# Fitting a nanobody to an ArsR family regulator

The surface this nanobody covers is mostly helical, with exposed arginines, a proline and phenylalanine in a loop, and a patch of leucines and alanines bordered by aspartates. It belongs to a DNA-binding transcriptional regulator of the ArsR family. All structures and binding outcomes here are computer predictions, not measurements.

Target sequence: MTEQTGLDHTLLALADPTRRAILTRLARGPARVTDLAAPFDISLNSVSKHIRILERARLVHRRRSGREHILTLDAAPLDEAAEWIDRQRSFWTGRLDALEAALRAEDRAHAERGESHG

Starting nanobody: EVKLVESGGGLVQPGGSLRLSCAASGFTFSERSIAWYRQTPGKQRDLVADIIPGGVIFYGDSVKGRFTISRDNTKNTVYLQMNSLKPEDTAVYYCTAAYVTFRRAGNGEESWGQGTQVTVSS

Co-folded model of the target and the binder:
């Protein structure tokens, strides 16, 4: 069996609008599987498939309460994915900021030579 | 900066109807989950209805089939149509706007309105 990184599982889990809606609802608190299925016009089997994908990504945990299955959100994999994205953005933002500063310094130097008295 | 203003509450008889409005400003309305909660004295706030970006809607068990949430992104307003009201629906109703954020940006709830009282008396 090929092991995938946690980041891979997280990104795959997020690549579906139904799964993102489920996560958004769970951000407000725990919910029953039947409650999460209600707004979607798809089979319960299809909703269960989505839930298994979320569980594999460790974004969702399930507990039994009597005959009910209660789902809760675990945001740690989302935090890890967000940190990876932030590192990529910070790298490129830093390069663009340095270029902007150099261009501004050149503009000021040009303006000062144009207005210089000696 | 973020501002939520509830309106439309009042006194109604059992079986009656009310329409609540939540006017929002100070944030990008279409990118936020907007929800109605209610609270009776001495109890925690209960989720009544939640409308998520993209239009997916969740309802609390006690209001399914009786309440309808909708949103108008051009007016930055969320509505809660409450039909077949019961004395158990008596509460202060709050709207809230939340980021879909988890650990890094907080608990997913950023701002609350002042609330509007709904009283259903027999």
């Amino acid at each position: 069996m090929t092991e995938q990184t946690g980041l891979d599982h997280t990104l795959l889990a997020l690549a579906d609008p139904t799964r993102r809606a489920i996560l958004t609802r769970l951000a407000r608190g725990p919910a029953r599987v039947t409650d999460l299925a209600a707004p979607f016009d798809i089979s319960l089997n299809s909703v269960s498939k989505h839930i298994r994908i979320l569980e594999r990504a460790r974004l969702v945990h399930r507990r039994r309460s009597g005959r009910e299955h209660i789902l809760t959100l675990d945001a740690a994999p989302l935090d890890e994915a967000a940190e990876w994205i932030d590192r990529q953005r910070s790298f490129w933002t830093g390069r663009l900021d340095a270029l902007e500063a150099a261009l501004r310094a050149e503009d000021r130097a040009h303006a000062e030579r144009g207005e210089s008295h000696g | 900066e973020v501002k939520l203003v509830e309106s439309g509450g009042g006194l109604v008889q059992p079986g009656g109807s009310l329409r609540l409005s939540c006017a929002a400003s100070g944030f990008t309305f279409s990118e936020r989950s907007i929800a109605w909660y209610r609270q009776t004295p001495g109890k925690q706030r209960d989720l009544v209805a939640d409308i998520i970006p993209g239009g997916v809607i969740f309802y609390g068990d006690s209001v399914k089939g009786r309440f309808t949430i909708s949103r108008d992104n051009t007016k930055n307003t969320v509505y809660l149509q409450m039909n077949s009201l019961k004395p158990e629906d008596t509460a202060v109703y709050y709207c809230t706007a939340a980021y879909v954020t988890f650990r890094r940006a907080g608990n997913g709830e950023e701002s609350w309105g002042q609330g509007t009282q709904v009283t259903v008396s027999s």

Numbering runs sequentially along each chain, without an antibody scheme. Each variant is compared with the parent sequence, meaning the best design so far.

## Around the target's Arg28

Problem: What do S33W, D50W, F58D and A98I do together?

Solution: Predicted affinity decreases sharply, and the parent sequence stays. In the parent, the binder's Ser33 hydrogen-bonds to target Arg28, and its Asp50 forms a salt bridge with the same arginine. Binder Phe58 rests against target Arg25, Leu36, Pro39 and Phe40. The variant has no reliable pose, but the tryptophans plausibly crowd the arginine while aspartate puts charge in a largely nonpolar site.

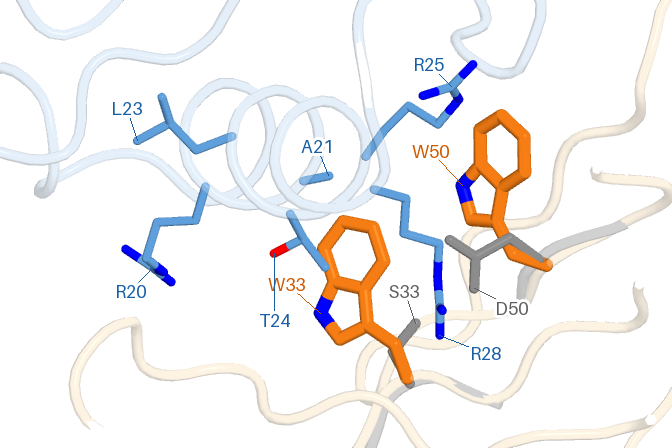
S33W and D50W are overlaid on the parent's pose near target Thr24, Arg25 and Arg28, with old side chains gray, new ones orange and target residues blue. Here and below, any dashes link polar atoms that lie close in one sampled model; the text follows the consensus of the predictions, so the two can differ.

Problem: How does a variant with I34T, F58Y and V100L fare?

Solution: It is predicted to bind more weakly and is set aside. The parent's Ile34 only grazes target Arg28, while its Val100 lies against target Thr24. Tyrosine adds a hydroxyl that may not suit the site of binder Phe58, but with the variant's placement uncertain, no single substitution can be blamed.

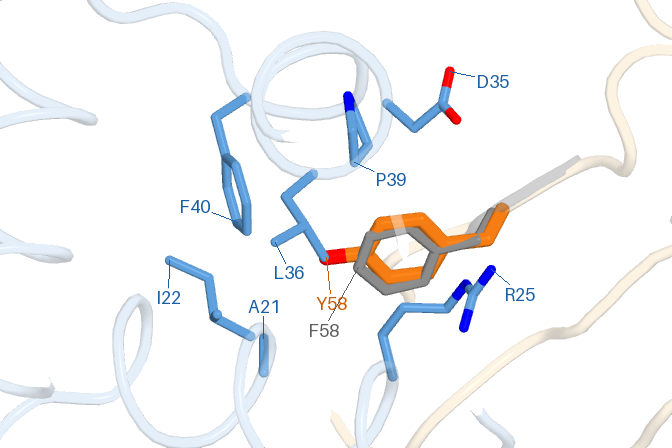
F58Y is shown among target Arg25, Leu36, Pro39 and Phe40.

Problem: What follows from S33M, A35S and F102V?

Solution: Computed binding goes down steeply, so none is kept. Methionine cannot reproduce the hydroxyl of binder Ser33, serine adds polarity where binder Ala35 meets target Arg28, and valine may fall short of target Leu78, which binder Phe102 reaches. These are inferences from the parent, since the variant's pose is unresolved.

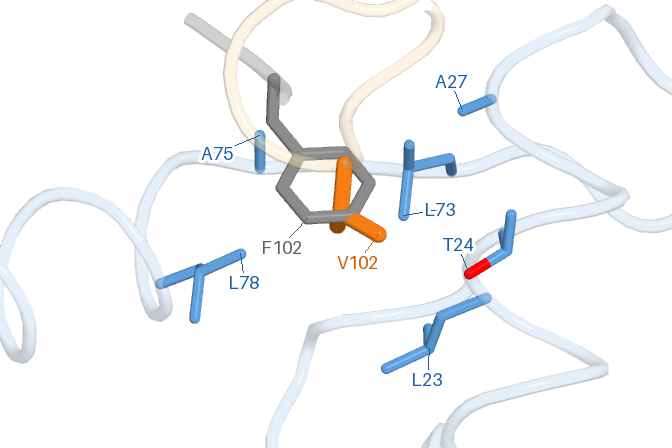
F102V appears beside target Leu23, Leu73 and Leu78.

## CDR3 and the neighboring strands

Problem: What does G108P do in CDR3?

Solution: Predicted affinity is essentially unchanged, and glycine stays. Proline restricts the backbone far more, but neither residue holds a steady contact with the target here.

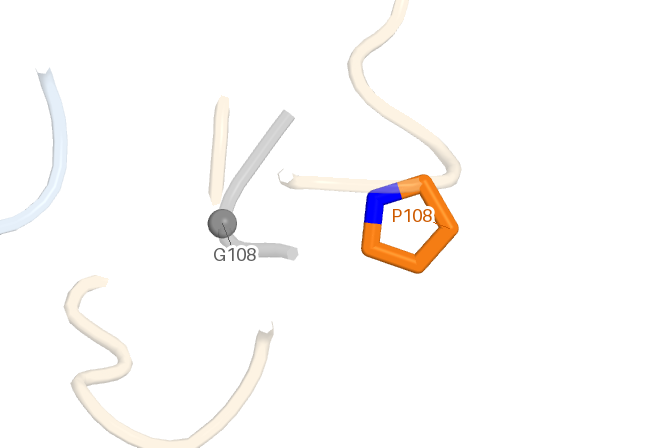
G108P is shown with the parent overlaid on the variant's pose and no target residue close enough to draw.

Problem: What is the effect of D50Y, T96Q and E109A?

Solution: The predicted effect is strongly negative, and the parent stands. Its Thr96 just brushes target Arg28, and its Glu109 has no lasting target contact. Losing the charge of binder Asp50, which pairs with that arginine, is the likeliest cause, though the change is not isolated and the variant cannot be placed confidently.

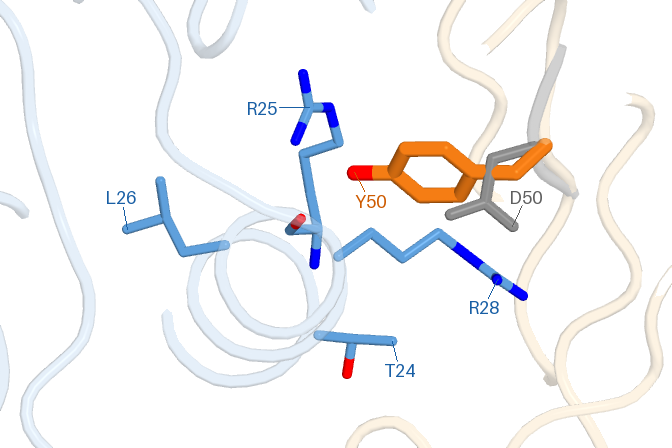
D50Y is overlaid on the parent's pose near target Arg25 and Arg28.

Problem: How do S33R, D50P and F102A change things?

Solution: The modelled interaction gets much weaker, and all three are dropped. No dependable pose emerges, but the chemistry suggests why. Target Arg28 would lose its acidic partner and gain a positive neighbor, while target Leu78 would lose an aromatic ring to lean on.

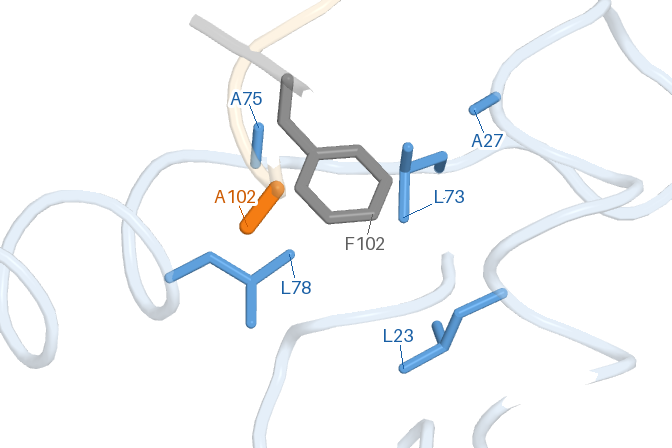
F102A is overlaid on the parent's pose beside target Leu23, Leu73 and Leu78.

Problem: What happens with A35K, I57P and R103Y?

Solution: This variant is predicted to bind far more weakly and is discarded. The parent's Ile57 and Arg103 make only glancing contacts, whereas its Ala35 sits against target Arg28. Lysine could crowd and repel that arginine, and proline could distort CDR2, but the pose is too uncertain to tell.

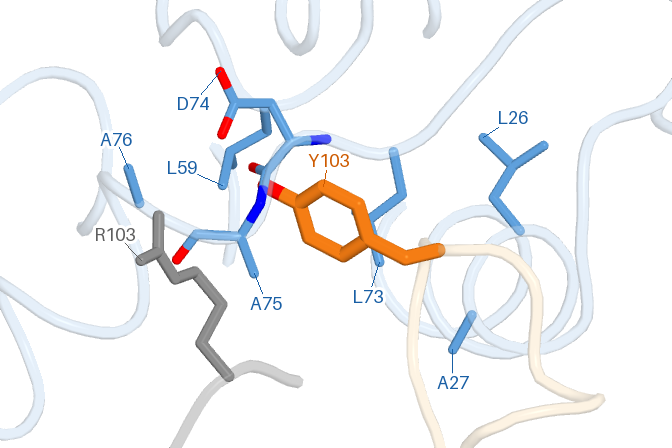
R103Y is overlaid on the parent's pose near target Leu73, Asp74 and Ala75.

Problem: And what about S33Q, A35K and I52E?

Solution: Predicted affinity again decreases greatly, leaving the parent in place. Both small binder residues beside target Arg28 grow longer, and a charged glutamate replaces the isoleucine lying against target Thr24. Crowding and lost nonpolar contact are reasonable guesses in the absence of a trustworthy pose.

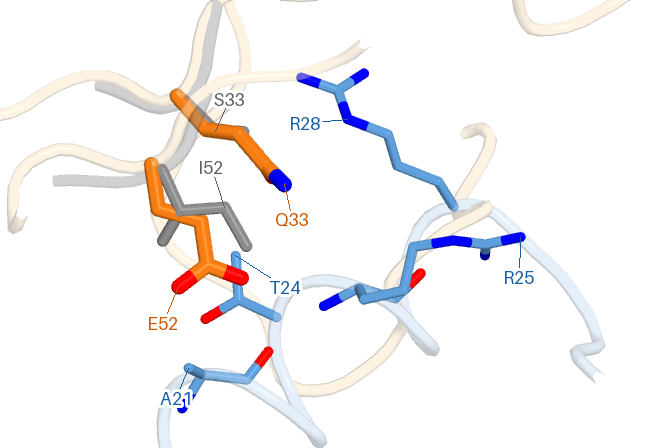
I52E and S33Q are overlaid on the parent's pose near target Ala21, Thr24 and Arg28.

Problem: What does A98L do on its own?

Solution: Computed binding goes up by a large margin, making this the new parent sequence. Binder Ala98 hardly reaches target Arg28, but leucine settles against both it and target Ala27. Binder Phe102 also gains target Leu23, while binder Ser33 loses a hydrogen bond to the arginine. The longer nonpolar side chain appears to fill space that alanine leaves open, outweighing that loss.

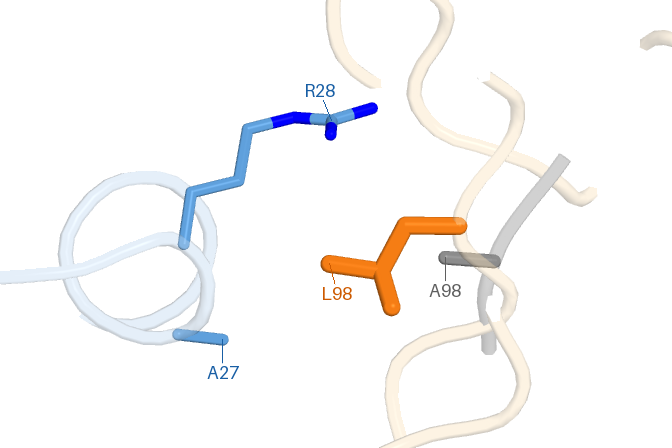
A98L is shown beside target Ala27 and Arg28.

## The leucine patch and its acidic edge

Problem: What comes of G54T, F102L, A105F and G108P?

Solution: The variant is predicted to bind more tightly, and all four substitutions carry forward. Binder Phe105 takes over target Leu23, Leu73 and Leu78 from the former Phe102, where Ala105 had only skimmed target Ala75. The new Leu102 meets target Leu78 and Ala82. Binder Thr54 has no steady contact, Pro108 grazes target Ala27, and binder Glu110 loses a salt bridge to target Arg28. Fuller coverage of the leucine patch may explain the gain, though no substitution can claim it alone.

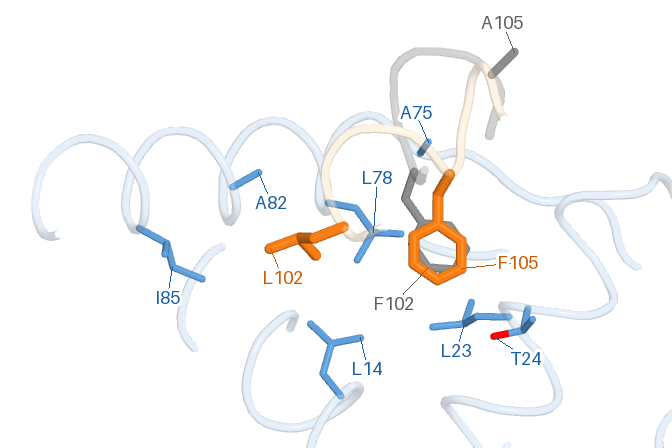
F102L and A105F are shown near target Leu23, Leu78 and Ala82, with the parent overlaid on the variant's pose.

Problem: What if L102F restores the earlier ring?

Solution: The modelled interaction stays about as strong, so leucine remains. Phenylalanine keeps target Leu78 and Ala82 and adds Leu14 and Ala81. Elsewhere, binder Phe105 gains target Ala27 and binder Val56 loses target Ala21. Either hydrophobic residue seems adequate at position 102.

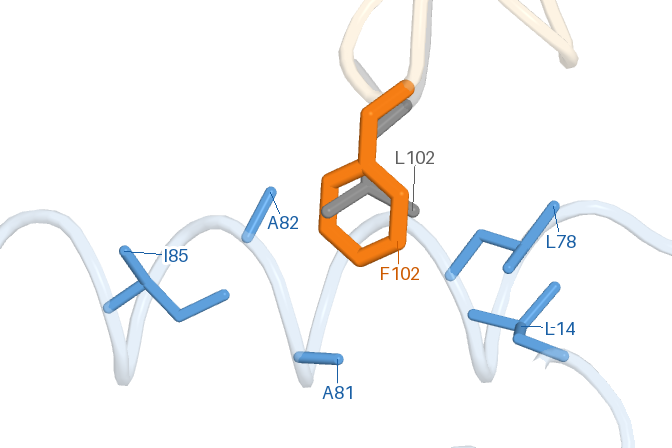
L102F appears among target Leu14, Leu78, Ala81 and Ala82.

Problem: How does R103H compare?

Solution: The predicted effect is neutral, and the parent is retained. Binder Arg103 forms a salt bridge with target Asp86. Histidine instead hydrogen-bonds to it and leans on target Ala82, apparently an even trade.

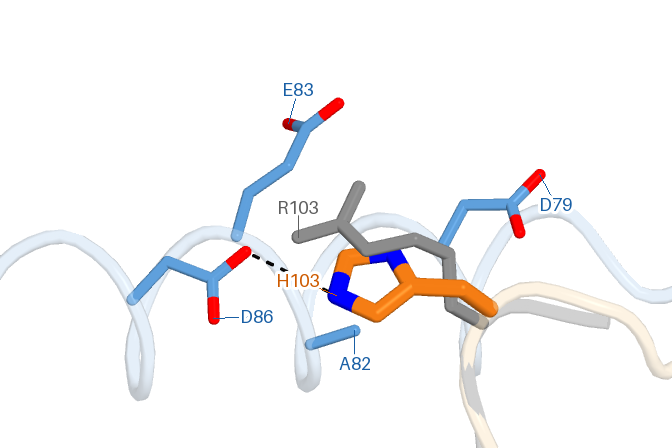
R103H is shown near target Ala82 and Asp86.

## CDR1 at the edge of the interface

Problem: Does I34M alter the prediction?

Solution: Computed binding holds about level, so the parent stays. Both side chains make only marginal contact with target Arg28. Binder Glu110 regains its salt bridge to that arginine, with no evident benefit.

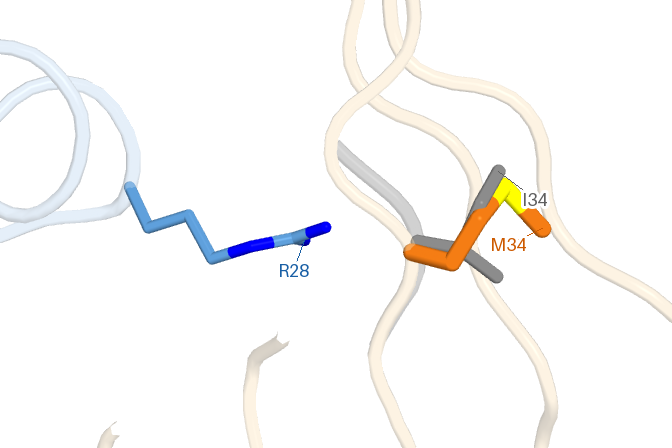
I34M is shown with target Arg28.

Problem: What about the polar substitution I34Q?

Solution: Predicted affinity hardly moves, and glutamine is not adopted. It too only brushes target Arg28, while the Glu110 salt bridge returns and binder Phe58 picks up target Phe40. Position 34 seems to contribute little directly.

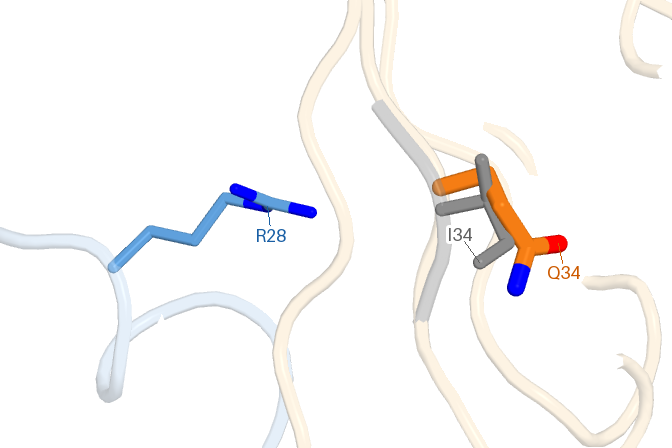
I34Q is shown with target Arg28.

## Across the CDR2 and CDR3 contacts

Problem: What do S33N, R103Y, G106T and P108V do together?

Solution: The modelled interaction gets far weaker, and the variant is rejected. Binder Asn33 keeps the backbone hydrogen bond to target Arg28. Binder Tyr103 hydrogen-bonds to target Asp86 and lies against Ala82 and Ile85, while Thr106 skims target Asp79 and Val108 has no steady contact. Binder Leu102 shifts from target Ala82 toward Arg20 and Leu23, and binder Phe105 trades target Leu23 for Ala27. CDR3 may be seated less well, but the contacts do not clearly explain so large a drop.

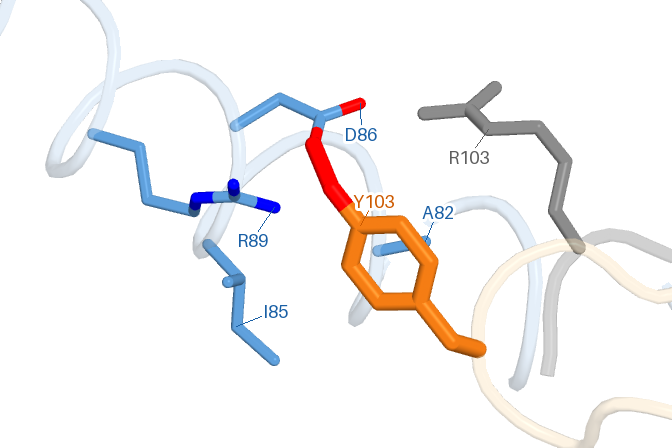
R103Y is shown near target Ala82, Ile85 and Asp86, with the parent overlaid on the variant's pose.

Problem: How does the binder respond to I52T, V56A, L98G and V100I?

Solution: Computed binding goes down heavily, so the parent continues. Its Ile52 covers target Ala21 and Thr24, its Val56 meets target Ala21, Pro39 and Phe40, and its Leu98 and Val100 both touch target Ala27. The variant lacks a credible pose. Trimming three of these side chains probably strips away packing, consistent with the earlier preference for leucine over alanine at 98.

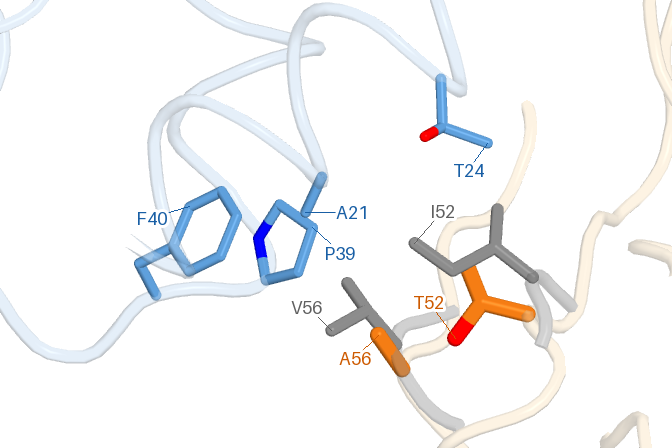
V56A and I52T are overlaid on the parent's pose near target Ala21, Thr24, Pro39 and Phe40.

Problem: What results from I52L, V56L and P108S?

Solution: The predicted effect is strongly negative, and none is retained. Binder Leu52 keeps target Ala21 and Thr24, while Leu56 keeps target Pro39 and Phe40 but loses Ala21. Binder Ser108 gives up proline's light touch on target Ala27, and the Glu110 salt bridge returns. These modest changes leave the size of the loss unexplained, though side-chain branching or loop stiffness may matter.

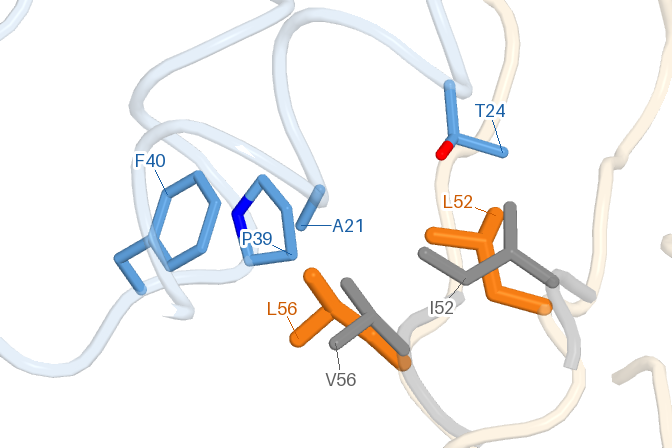
V56L and I52L appear beside target Ala21, Thr24, Pro39 and Phe40.

Problem: What happens when I34M, R103H and R104N are combined?

Solution: Predicted affinity increases, and all three are kept. Binder His103 replaces the salt bridge to target Asp86 with a hydrogen bond and nestles against both that residue and target Ala82. Binder Phe58 gains target Phe40, Met34 still only grazes target Arg28, and neither residue at 104 holds a steady contact. I34M and R103H are each neutral alone, so the gain may come from R104N or from the combination; the contacts do not settle which.

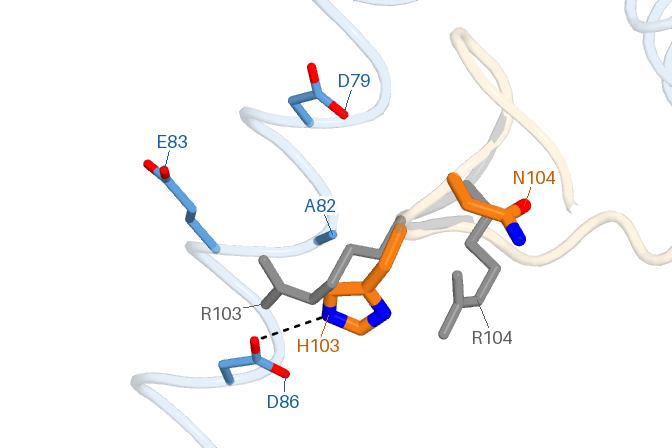
R103H and R104N are shown near target Asp79, Ala82 and Asp86.

## The whole interface

This last variant is the best overall. It has a confidently modelled interface and is predicted to bind far more tightly than the start. It carries I34M, G54T, A98L, F102L, R103H, R104N, A105F and G108P.

Final nanobody: EVKLVESGGGLVQPGGSLRLSCAASGFTFSERSMAWYRQTPGKQRDLVADIIPTGVIFYGDSVKGRFTISRDNTKNTVYLQMNSLKPEDTAVYYCTALYVTLHNFGNPEESWGQGTQVTVSS

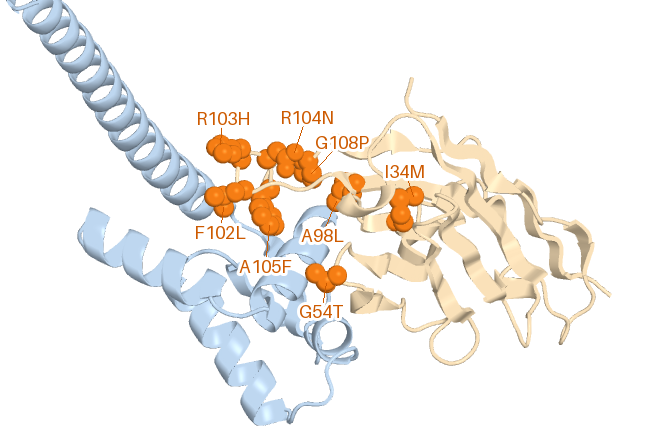
The final complex shows the target in pale blue and the binder in pale orange, with side chains that differ from the start as orange spheres.

The predictions favor a binder that closely surrounds target Arg28, with small residues at 33 and 35, aspartate at 50 and leucine at 98. That leucine is the only substitution to raise predicted affinity alone; the other three preferences are inferred from combined changes.

They also favor fitted hydrophobic contacts on either side. Binder Ile52, Val56 and Phe58 cover the surface from target Ala21 to Pro39 and Phe40. Binder Phe105, with leucine or phenylalanine at 102, covers the patch around target Leu78. At its edge, histidine or arginine at binder position 103 supplies a polar partner for target Asp86.

The changes to avoid are those seen in variants with weaker predicted binding: bulk or positive charge at binder positions 33 and 35, loss of the acid at 50, added polarity at 58, and shrinking or reshaping the side chains at 52, 56 and 98.